Lessons from a nanobody modelled against a Desulfovibrio phage tail protein

The starting design was a nanobody (VHH) of 114 residues that lay against a helical surface of a phage tail protein from Desulfovibrio, touching it with both its CDR loops and its framework. All structures and effects described here came from computation, and none was measured in an experiment.

Target sequence, possibly one domain of the protein: MSKQYMQISLAQIEAIARDFAATQKDIEAAARRAVSKTSRWCGGLLVRMVARETGIQQKTLRPRLRIYTRGNHMTARVFFGASAIPLAGLNPRQTATGVVAGKVERRRAFIANNKADERQVYRRVSRERQPLAIQFAHIDKEVDFAVLNEVLPLLESRFYRIFEQELRWETRKK

Starting nanobody: QVQLQESGGGLVQAGGSLRLSCAASGSIDKYDATGWYRQAPGKQREFVAISSDYSTRYAGSVKGRFTISRDNAKNTVYLQMNSLEPEDTAVYYCNVRDFDGSYWGQGTQVTVSA

Co-folded model of the target and the binder:
Amino acid sequence: MSKQYMQISLAQIEAIARDFAATQKDIEAAARRAVSKTSRWCGGLLVRMVARETGIQQKTLRPRLRIYTRGNHMTARVFFGASAIPLAGLNPRQTATGVVAGKVERRRAFIANNKADERQVYRRVSRERQPLAIQFAHIDKEVDFAVLNEVLPLLESRFYRIFEQELRWETRKK
Amino acid sequence: QVQLQESGGGLVQAGGSLRLSCAASGSIDKYDATGWYRQAPGKQREFVAISSDYSTRYAGSVKGRFTISRDNAKNTVYLQMNSLEPEDTAVYYCNVRDFDGSYWGQGTQVTVSA
Repeated sequence: MSKQYMQISLAQIEAIARDFAATQKDIEAAARRAVSKTSRWCGGLLVRMVARETGIQQKTLRPRLRIYTRGNHMTARVFFGASAIPLAGLNPRQTATGVVAGKVERRRAFIANNKADERQVYRRVSRERQPLAIQFAHIDKEVDFAVLNEVLPLLESRFYRIFEQELRWETRKK
Repeated sequence: QVQLQESGGGLVQAGGSLRLSCAASGSIDKYDATGWYRQAPGKQREFVAISSDYSTRYAGSVKGRFTISRDNAKNTVYLQMNSLEPEDTAVYYCNVRDFDGSYWGQGTQVTVSA
């Protein structure tokens, strides 16, 4: 997964805060909450966009999302695991020509149990019966698409908008 | 709901310039961001440029060649496209965004000939 990040501009923070008669304590509280809320928004958007692009249910995708905040809440990292997903976990259906799971079709694939009597989706790697290849849905392109085309373009504007809202809350009695 | 109408597309030789316009049916300054996306035949729609009250961002492939701007009095968003390359050939879509969703125009075709 490629690394993407945003750094908060102190100049932009000060420009926004100028109109609120905010104290430094107000600014820090608002910024801390804005980082937290923005990271959660980012994670939610990633799950929704990847689900839309892949046809995979959000409940299957959500465990791949990890959000890490530092103890002082001034930084956050959003991680989304883009490794392939076994078709067996995507409610696969046997058809006359192969297996379908969500938007994924694998021709000449078949559903069978492994040695632990667990359902799997296989396809032969050659004309021989063995070895068999477990079939996966690859989601790395859809994850990259969602990051580059949906999340990153909005990340700064969303953070600063949320920061302004939080600052308005912090200064509401002024 | 805001309605968006793009214009200014057309055929241009490589190295040339075009200016796209996107007329909005209402105020665009109440939205979080305005932007441009493009879709070439057989490809997914991809980000080109976005602008908000707080920042402006470009796709790496167009940075330095394209400039997004807007005129709030005219409720119009622009994309100035310079040094056009055949790889820029696509339908270009105007977009505005708020917290809950996106609103899209119908697109304008840009074709860059070698």

Residues are numbered sequentially along each chain, not by an antibody convention. In the framework, Y37 and F47 hydrogen-bonded to and packed against target N149, F47 also met P153, and Q44 reached target E53 and F145. In CDR1, D32 formed a salt bridge with target R161, as did D53 in CDR2. Elsewhere in CDR2, I50 covered target P153 and L154, S55 hydrogen-bonded to E156, and R57 rested on L152 and P153. Binder Y54 lay against target I16, Y160 and R161 and hydrogen-bonded to E164. In CDR3, R97 paired with target E150 and packed against L154, while F99 leaned on R158, R161 and Q165.

Each mutant was made from, and compared with, the parent sequence, meaning the best design up to that point. Replacements always refer to the binder.

1. R97L ranked lower than the parent sequence and was not kept. The CDR3 arginine had offered a positive charge to target E150 and a long aliphatic stem to L154. Leucine can supply nonpolar surface but no charge, and the mutant could not be placed reliably on the target. Since this replacement was made alone, the missing salt bridge was a reasonable explanation.

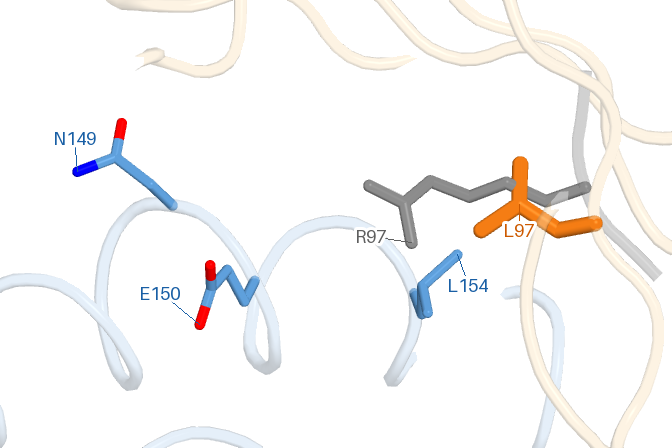
R97L is shown near target N149, E150 and L154, with the old side chain in gray, the new one in orange and the target's residues in blue. In every panel, a dashed line is a polar contact in that particular model; the description keeps to bonds found in a majority of the models.

2. For S52N/R97L, the predicted effect was strongly negative, and the parent sequence stayed. Binder S52 in CDR2 had only grazed target S157, while the partner of E150 was again removed. No dependable binding geometry emerged. The drop exceeded that for R97L alone, which suggested that the larger asparagine added a penalty, at least in this combination.

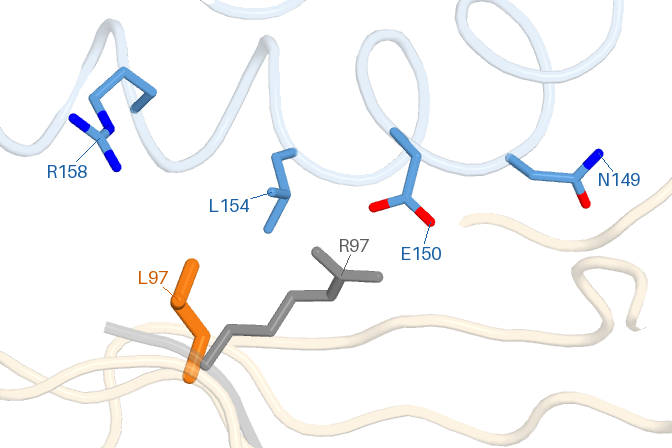
R97L is shown with target N149, E150, L154 and R158, the mutant being superimposed on the earlier design's pose.

3. Y54Q/R97W ranked far lower and was discarded. Glutamine can hydrogen-bond, but it lacks the flat ring that binder Y54 had laid against target I16, Y160 and R161. Tryptophan at 97 offered bulk without a charge to match target E150. The mutant's placement was uncertain, and with both sites changed the loss could not be divided between them.

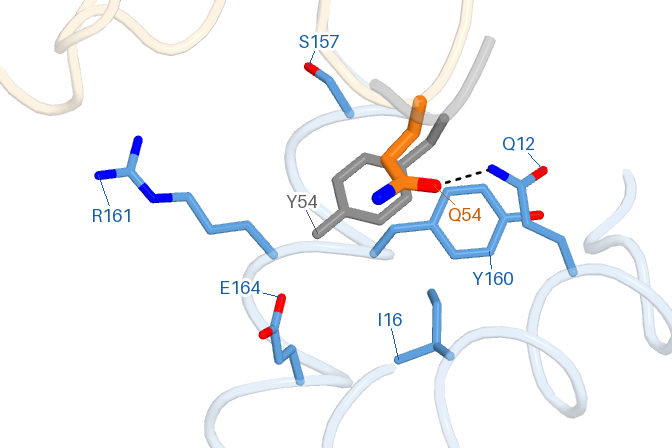
Y54Q is shown among target Q12, I16, S157, Y160, R161 and E164.

4. D53H/Y54W left the ranking about where it was and was not adopted. Binder H53 gave up the aspartate's salt bridge to target R161 and found no stable partner. W54 lost the tyrosine's hydrogen bond to E164, but retained the packing against target I16, Y160 and R161 and extended it to Q12 and S157. Either the lost polar contacts mattered little or the broader ring made up for them.

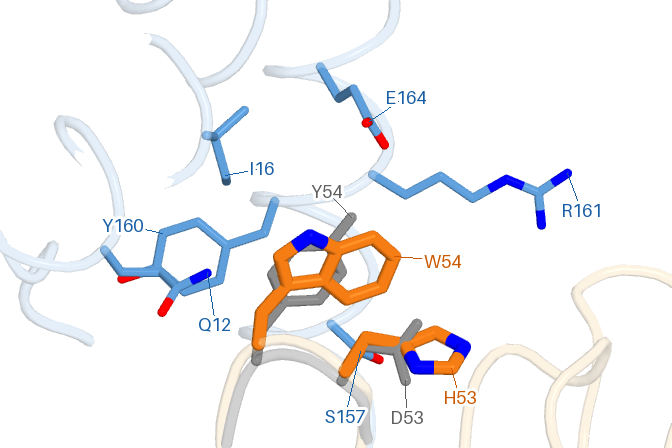
Y54W and D53H are shown with target Q12, I16, S157, Y160, R161 and E164.

5. The predicted effect of Y31F/F99W was roughly neutral, so the parent sequence stood. In CDR1, Y31 had merely brushed target R161, and F31 made no lasting contact. In CDR3, W99 still leaned on target R158 and R161 but no longer on Q165, and binder S52 gained a hydrogen bond to S157. Together, these exchanges between aromatic residues brought no evident benefit.

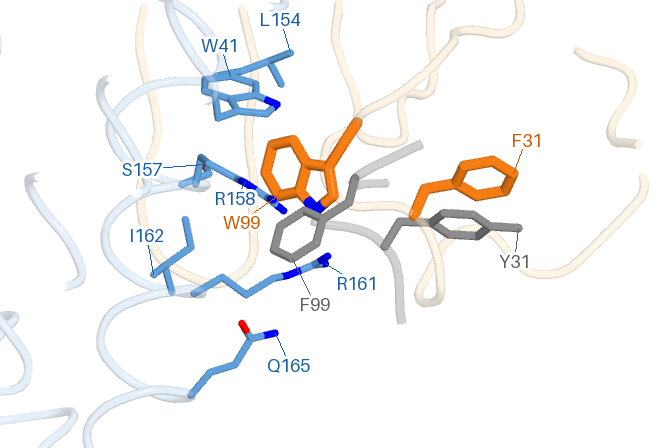
F99W and Y31F are shown with target W41, L154, S157, R158, R161, I162 and Q165.

6. F99G/G101L ranked higher and became the parent sequence. Removing the ring at 99 gave up its packing against target R158, R161 and Q165, leaving only a faint touch on R158. Position 101 had no persistent target contact as either glycine or leucine. These contacts did not explain the gain. CDR3 may have settled into a more suitable shape, but neither replacement could be credited separately.

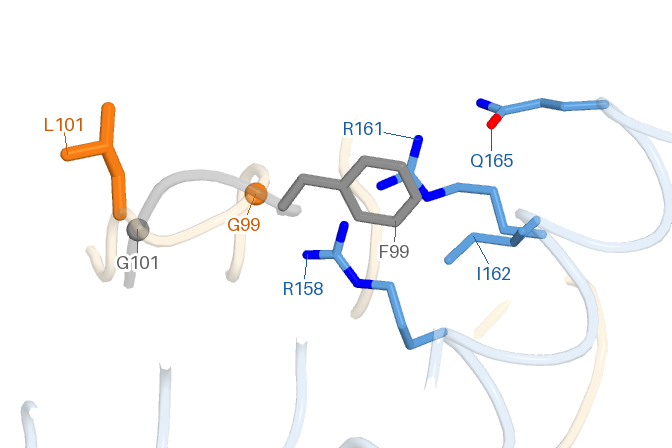
F99G and G101L are shown with target R158, R161, I162 and Q165.

7. D53K was expected to help, and it was carried forward. In the current parent sequence, binder D53 no longer paired with target R161 and only skimmed Q12. Lysine, longer and opposite in charge, formed a salt bridge with target E164. As this was the only replacement, the gain belonged to it, most likely because a nearly idle side chain had acquired a complementary partner.

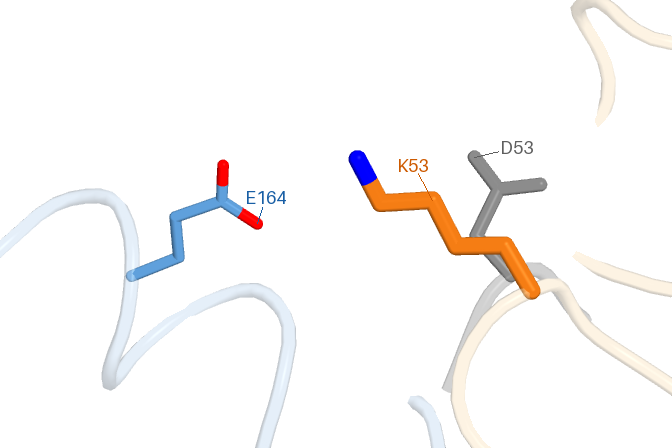
D53K is shown beside target E164.

8. With Y54S/R57Y, the ranking fell sharply, and the mutant was set aside. Serine was too short to reproduce the tyrosine's packing on target I16, Y160 and R161, while the other replacement put a ring where binder R57 had rested on L152 and P153. The mutant had no trustworthy placement. As in mutant 3, loss of the ring at 54 was a suspect, though it was not isolated.

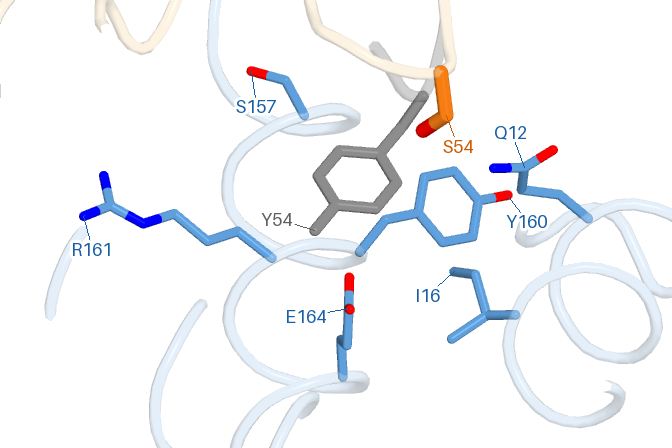
Y54S is shown with target Q12, I16, S157, Y160, R161 and E164, after overlaying the mutant on the earlier design's pose.

9. Y54M/S55K was expected to hurt badly and was not retained. Methionine is hydrophobic, but its flexible chain offers neither an aromatic face nor the hydroxyl that had reached target E164. Binder S55 had sat against target E156, so lysine might have seemed a good match, yet no convincing complex was predicted. Every nonaromatic residue tried at 54 had now accompanied a large drop, always alongside another replacement.

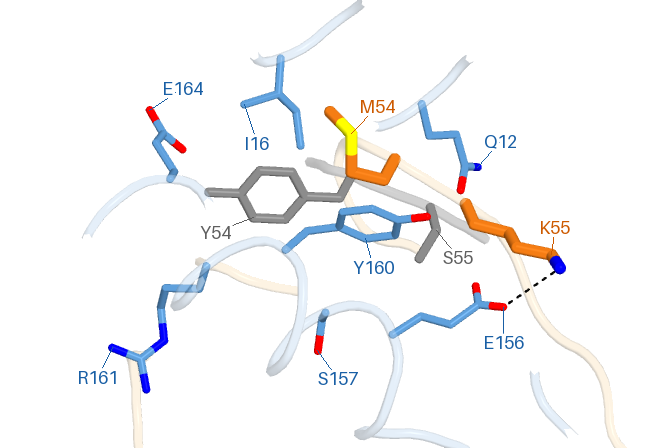
Y54M and S55K are shown with target Q12, I16, E156, S157, Y160, R161 and E164.

10. R57E ranked about level with the parent sequence, which remained in place. The arginine's packing on target L152 and P153 was lost, and the glutamate sat close to the similarly charged E156. Meanwhile, binder Y54 picked up packing against target S157. That a charge reversal made so little difference suggested that position 57 did not need to be positive.

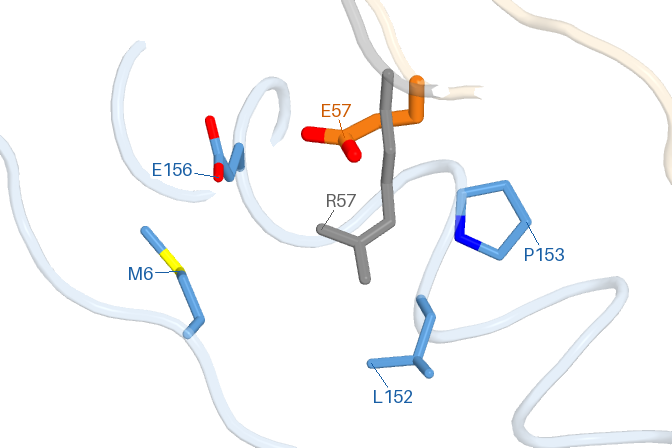
R57E is shown near target M6, L152, P153 and E156.

11. D32Y/S55Y had a negative predicted effect and was dropped. Binder D32 had by now been bridging target R158 and R161, whereas Y32 scarcely reached R161. Y55 packed against target E156 and S157 and hydrogen-bonded to the P153 backbone. Other contacts shifted too: binder D29 paired with R161, K30 paired with E164, and Y31 met Y160. Against that, binder K53 lost its salt bridge to E164, and Y37 and Y54 lost their packing on N149 and R161, respectively. The new contacts apparently did not repay the old ones.

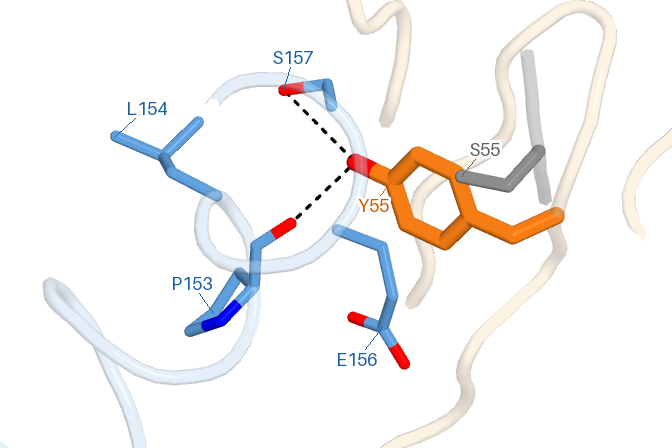
S55Y is shown with target P153, L154, E156 and S157.

12. A33R ranked lower, leaving the parent sequence unchanged. The small CDR1 alanine had lain just within reach of target L154. Arginine packed against S157 but brought a positive charge close to target R158 and R161. Although binder D100 gained a salt bridge with R158, Y37 lost its hydrogen bond and packing at N149, and R97 lost its salt bridge with E150. Crowding and repulsion at 33 probably disturbed these other parts of the interface.

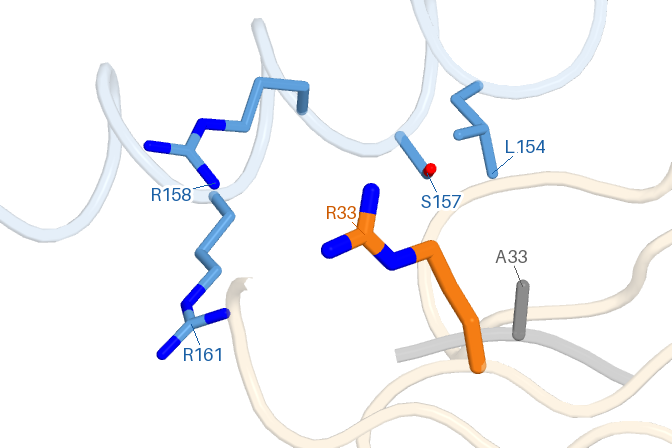
A33R is shown with target L154, S157, R158 and R161.

13. For A33G/R57Y, the predicted effect was positive, and this mutant became the parent sequence. G33 made no consistent target contact, and Y57 covered target L152 and P153 as arginine had, with a ring well suited to those nonpolar residues. Binder S52 and the backbone of D32 gained hydrogen bonds to target S157, and S55 gained packing on Y160, although Y37 stopped packing on N149. Glycine may have let the loops approach more closely, but its share could not be separated from the tyrosine's. The presence of R57Y here also pointed to Y54S as the likelier problem in mutant 8.

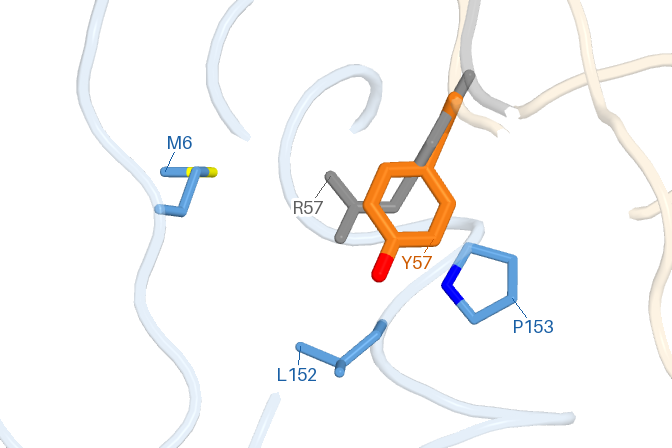
R57Y is shown with target M6, L152 and P153.

14. R97L/G99F was expected to hurt and was not taken up. Binder R97 had engaged target E150 through a salt bridge, packing and a hydrogen bond to its backbone, and L97 preserved only the packing on L154. F99 pressed on target R158, where glycine had lightly touched W41, L45, L154 and R158. The binder also lost the S52 hydrogen bond to S157, along with S55 packing on Y160 and D100 packing on R48. The result agreed with mutants 1 and 6, but did not isolate the cost of the restored ring.

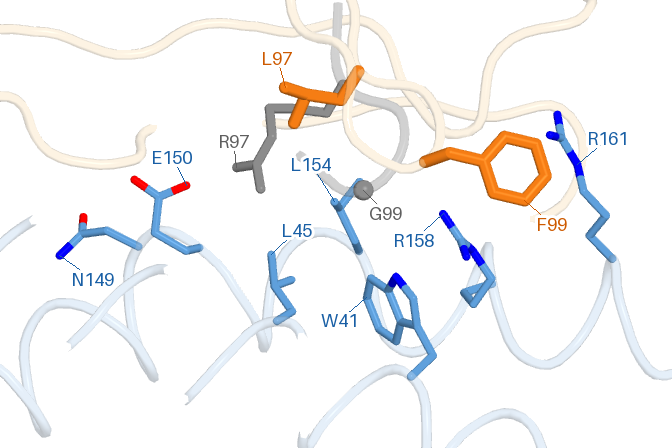
G99F and R97L are shown with target W41, L45, N149, E150, L154, R158 and R161.

15. D32N/D98T ranked much lower, and the parent sequence was kept. Binder D32 in CDR1 and D98 in CDR3 had each formed salt bridges with target R158 and R161. Asparagine and threonine are polar but neutral, and the mutant could not be positioned with any certainty. Because asparagine closely resembles aspartate in shape and threonine is also small, lost charge was the likeliest cause, although the two positions were not tested separately.

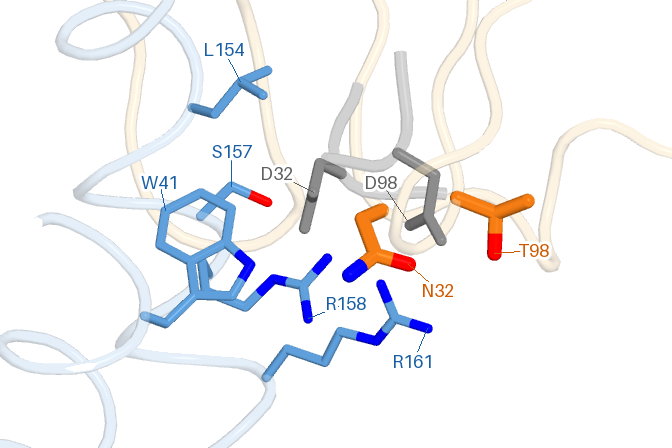
D32N and D98T are shown with target W41, L154, S157, R158 and R161, the mutant being laid over the earlier design's pose.

The best design overall was mutant 13, which carried A33G/D53K/R57Y/F99G/G101L relative to the start. It ranked far higher than the starting design, and its interface was predicted with confidence.

Final nanobody: QVQLQESGGGLVQAGGSLRLSCAASGSIDKYDGTGWYRQAPGKQREFVAISSKYSTYYAGSVKGRFTISRDNAKNTVYLQMNSLEPEDTAVYYCNVRDGDLSYWGQGTQVTVSA

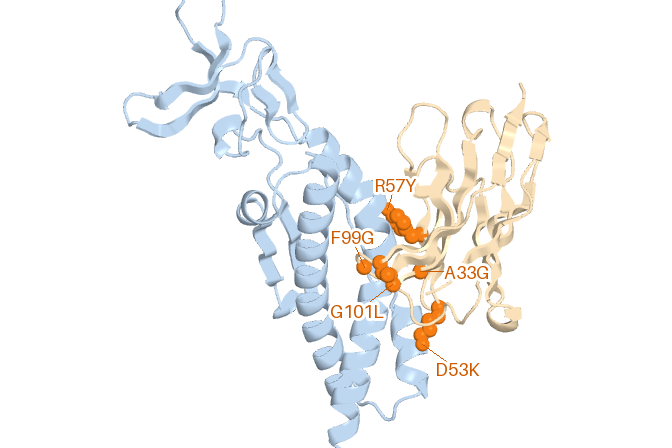
The final complex is shown with the target in pale blue, the binder in pale orange and the side chains that differ from the start as orange spheres.

Taken together, the predictions favored a binder that matched the target's charges site by site. This meant arginine at 97 for target E150, lysine at 53 for E164, and aspartates at 32 and 98 for R158 and R161. Binder D100 also paired with target R48 in the final model, though it was never varied. Position 54 appeared to need an aromatic ring against target I16, Y160 and R161, with tyrosine retained and tryptophan tolerated. Around target N149, L152 and P153, the best design used the unaltered Y37, F47 and I50, plus tyrosine at the more permissive position 57.

The predictions also favored small residues at binder positions 33 and 99, and serine at 52 and 55, although much of that evidence came from paired replacements. They argued against removing the charge at 97, neutralizing the aspartates at 32 and 98, giving up the ring at 54, or placing a bulky positive side chain at 33 beside the target's arginines.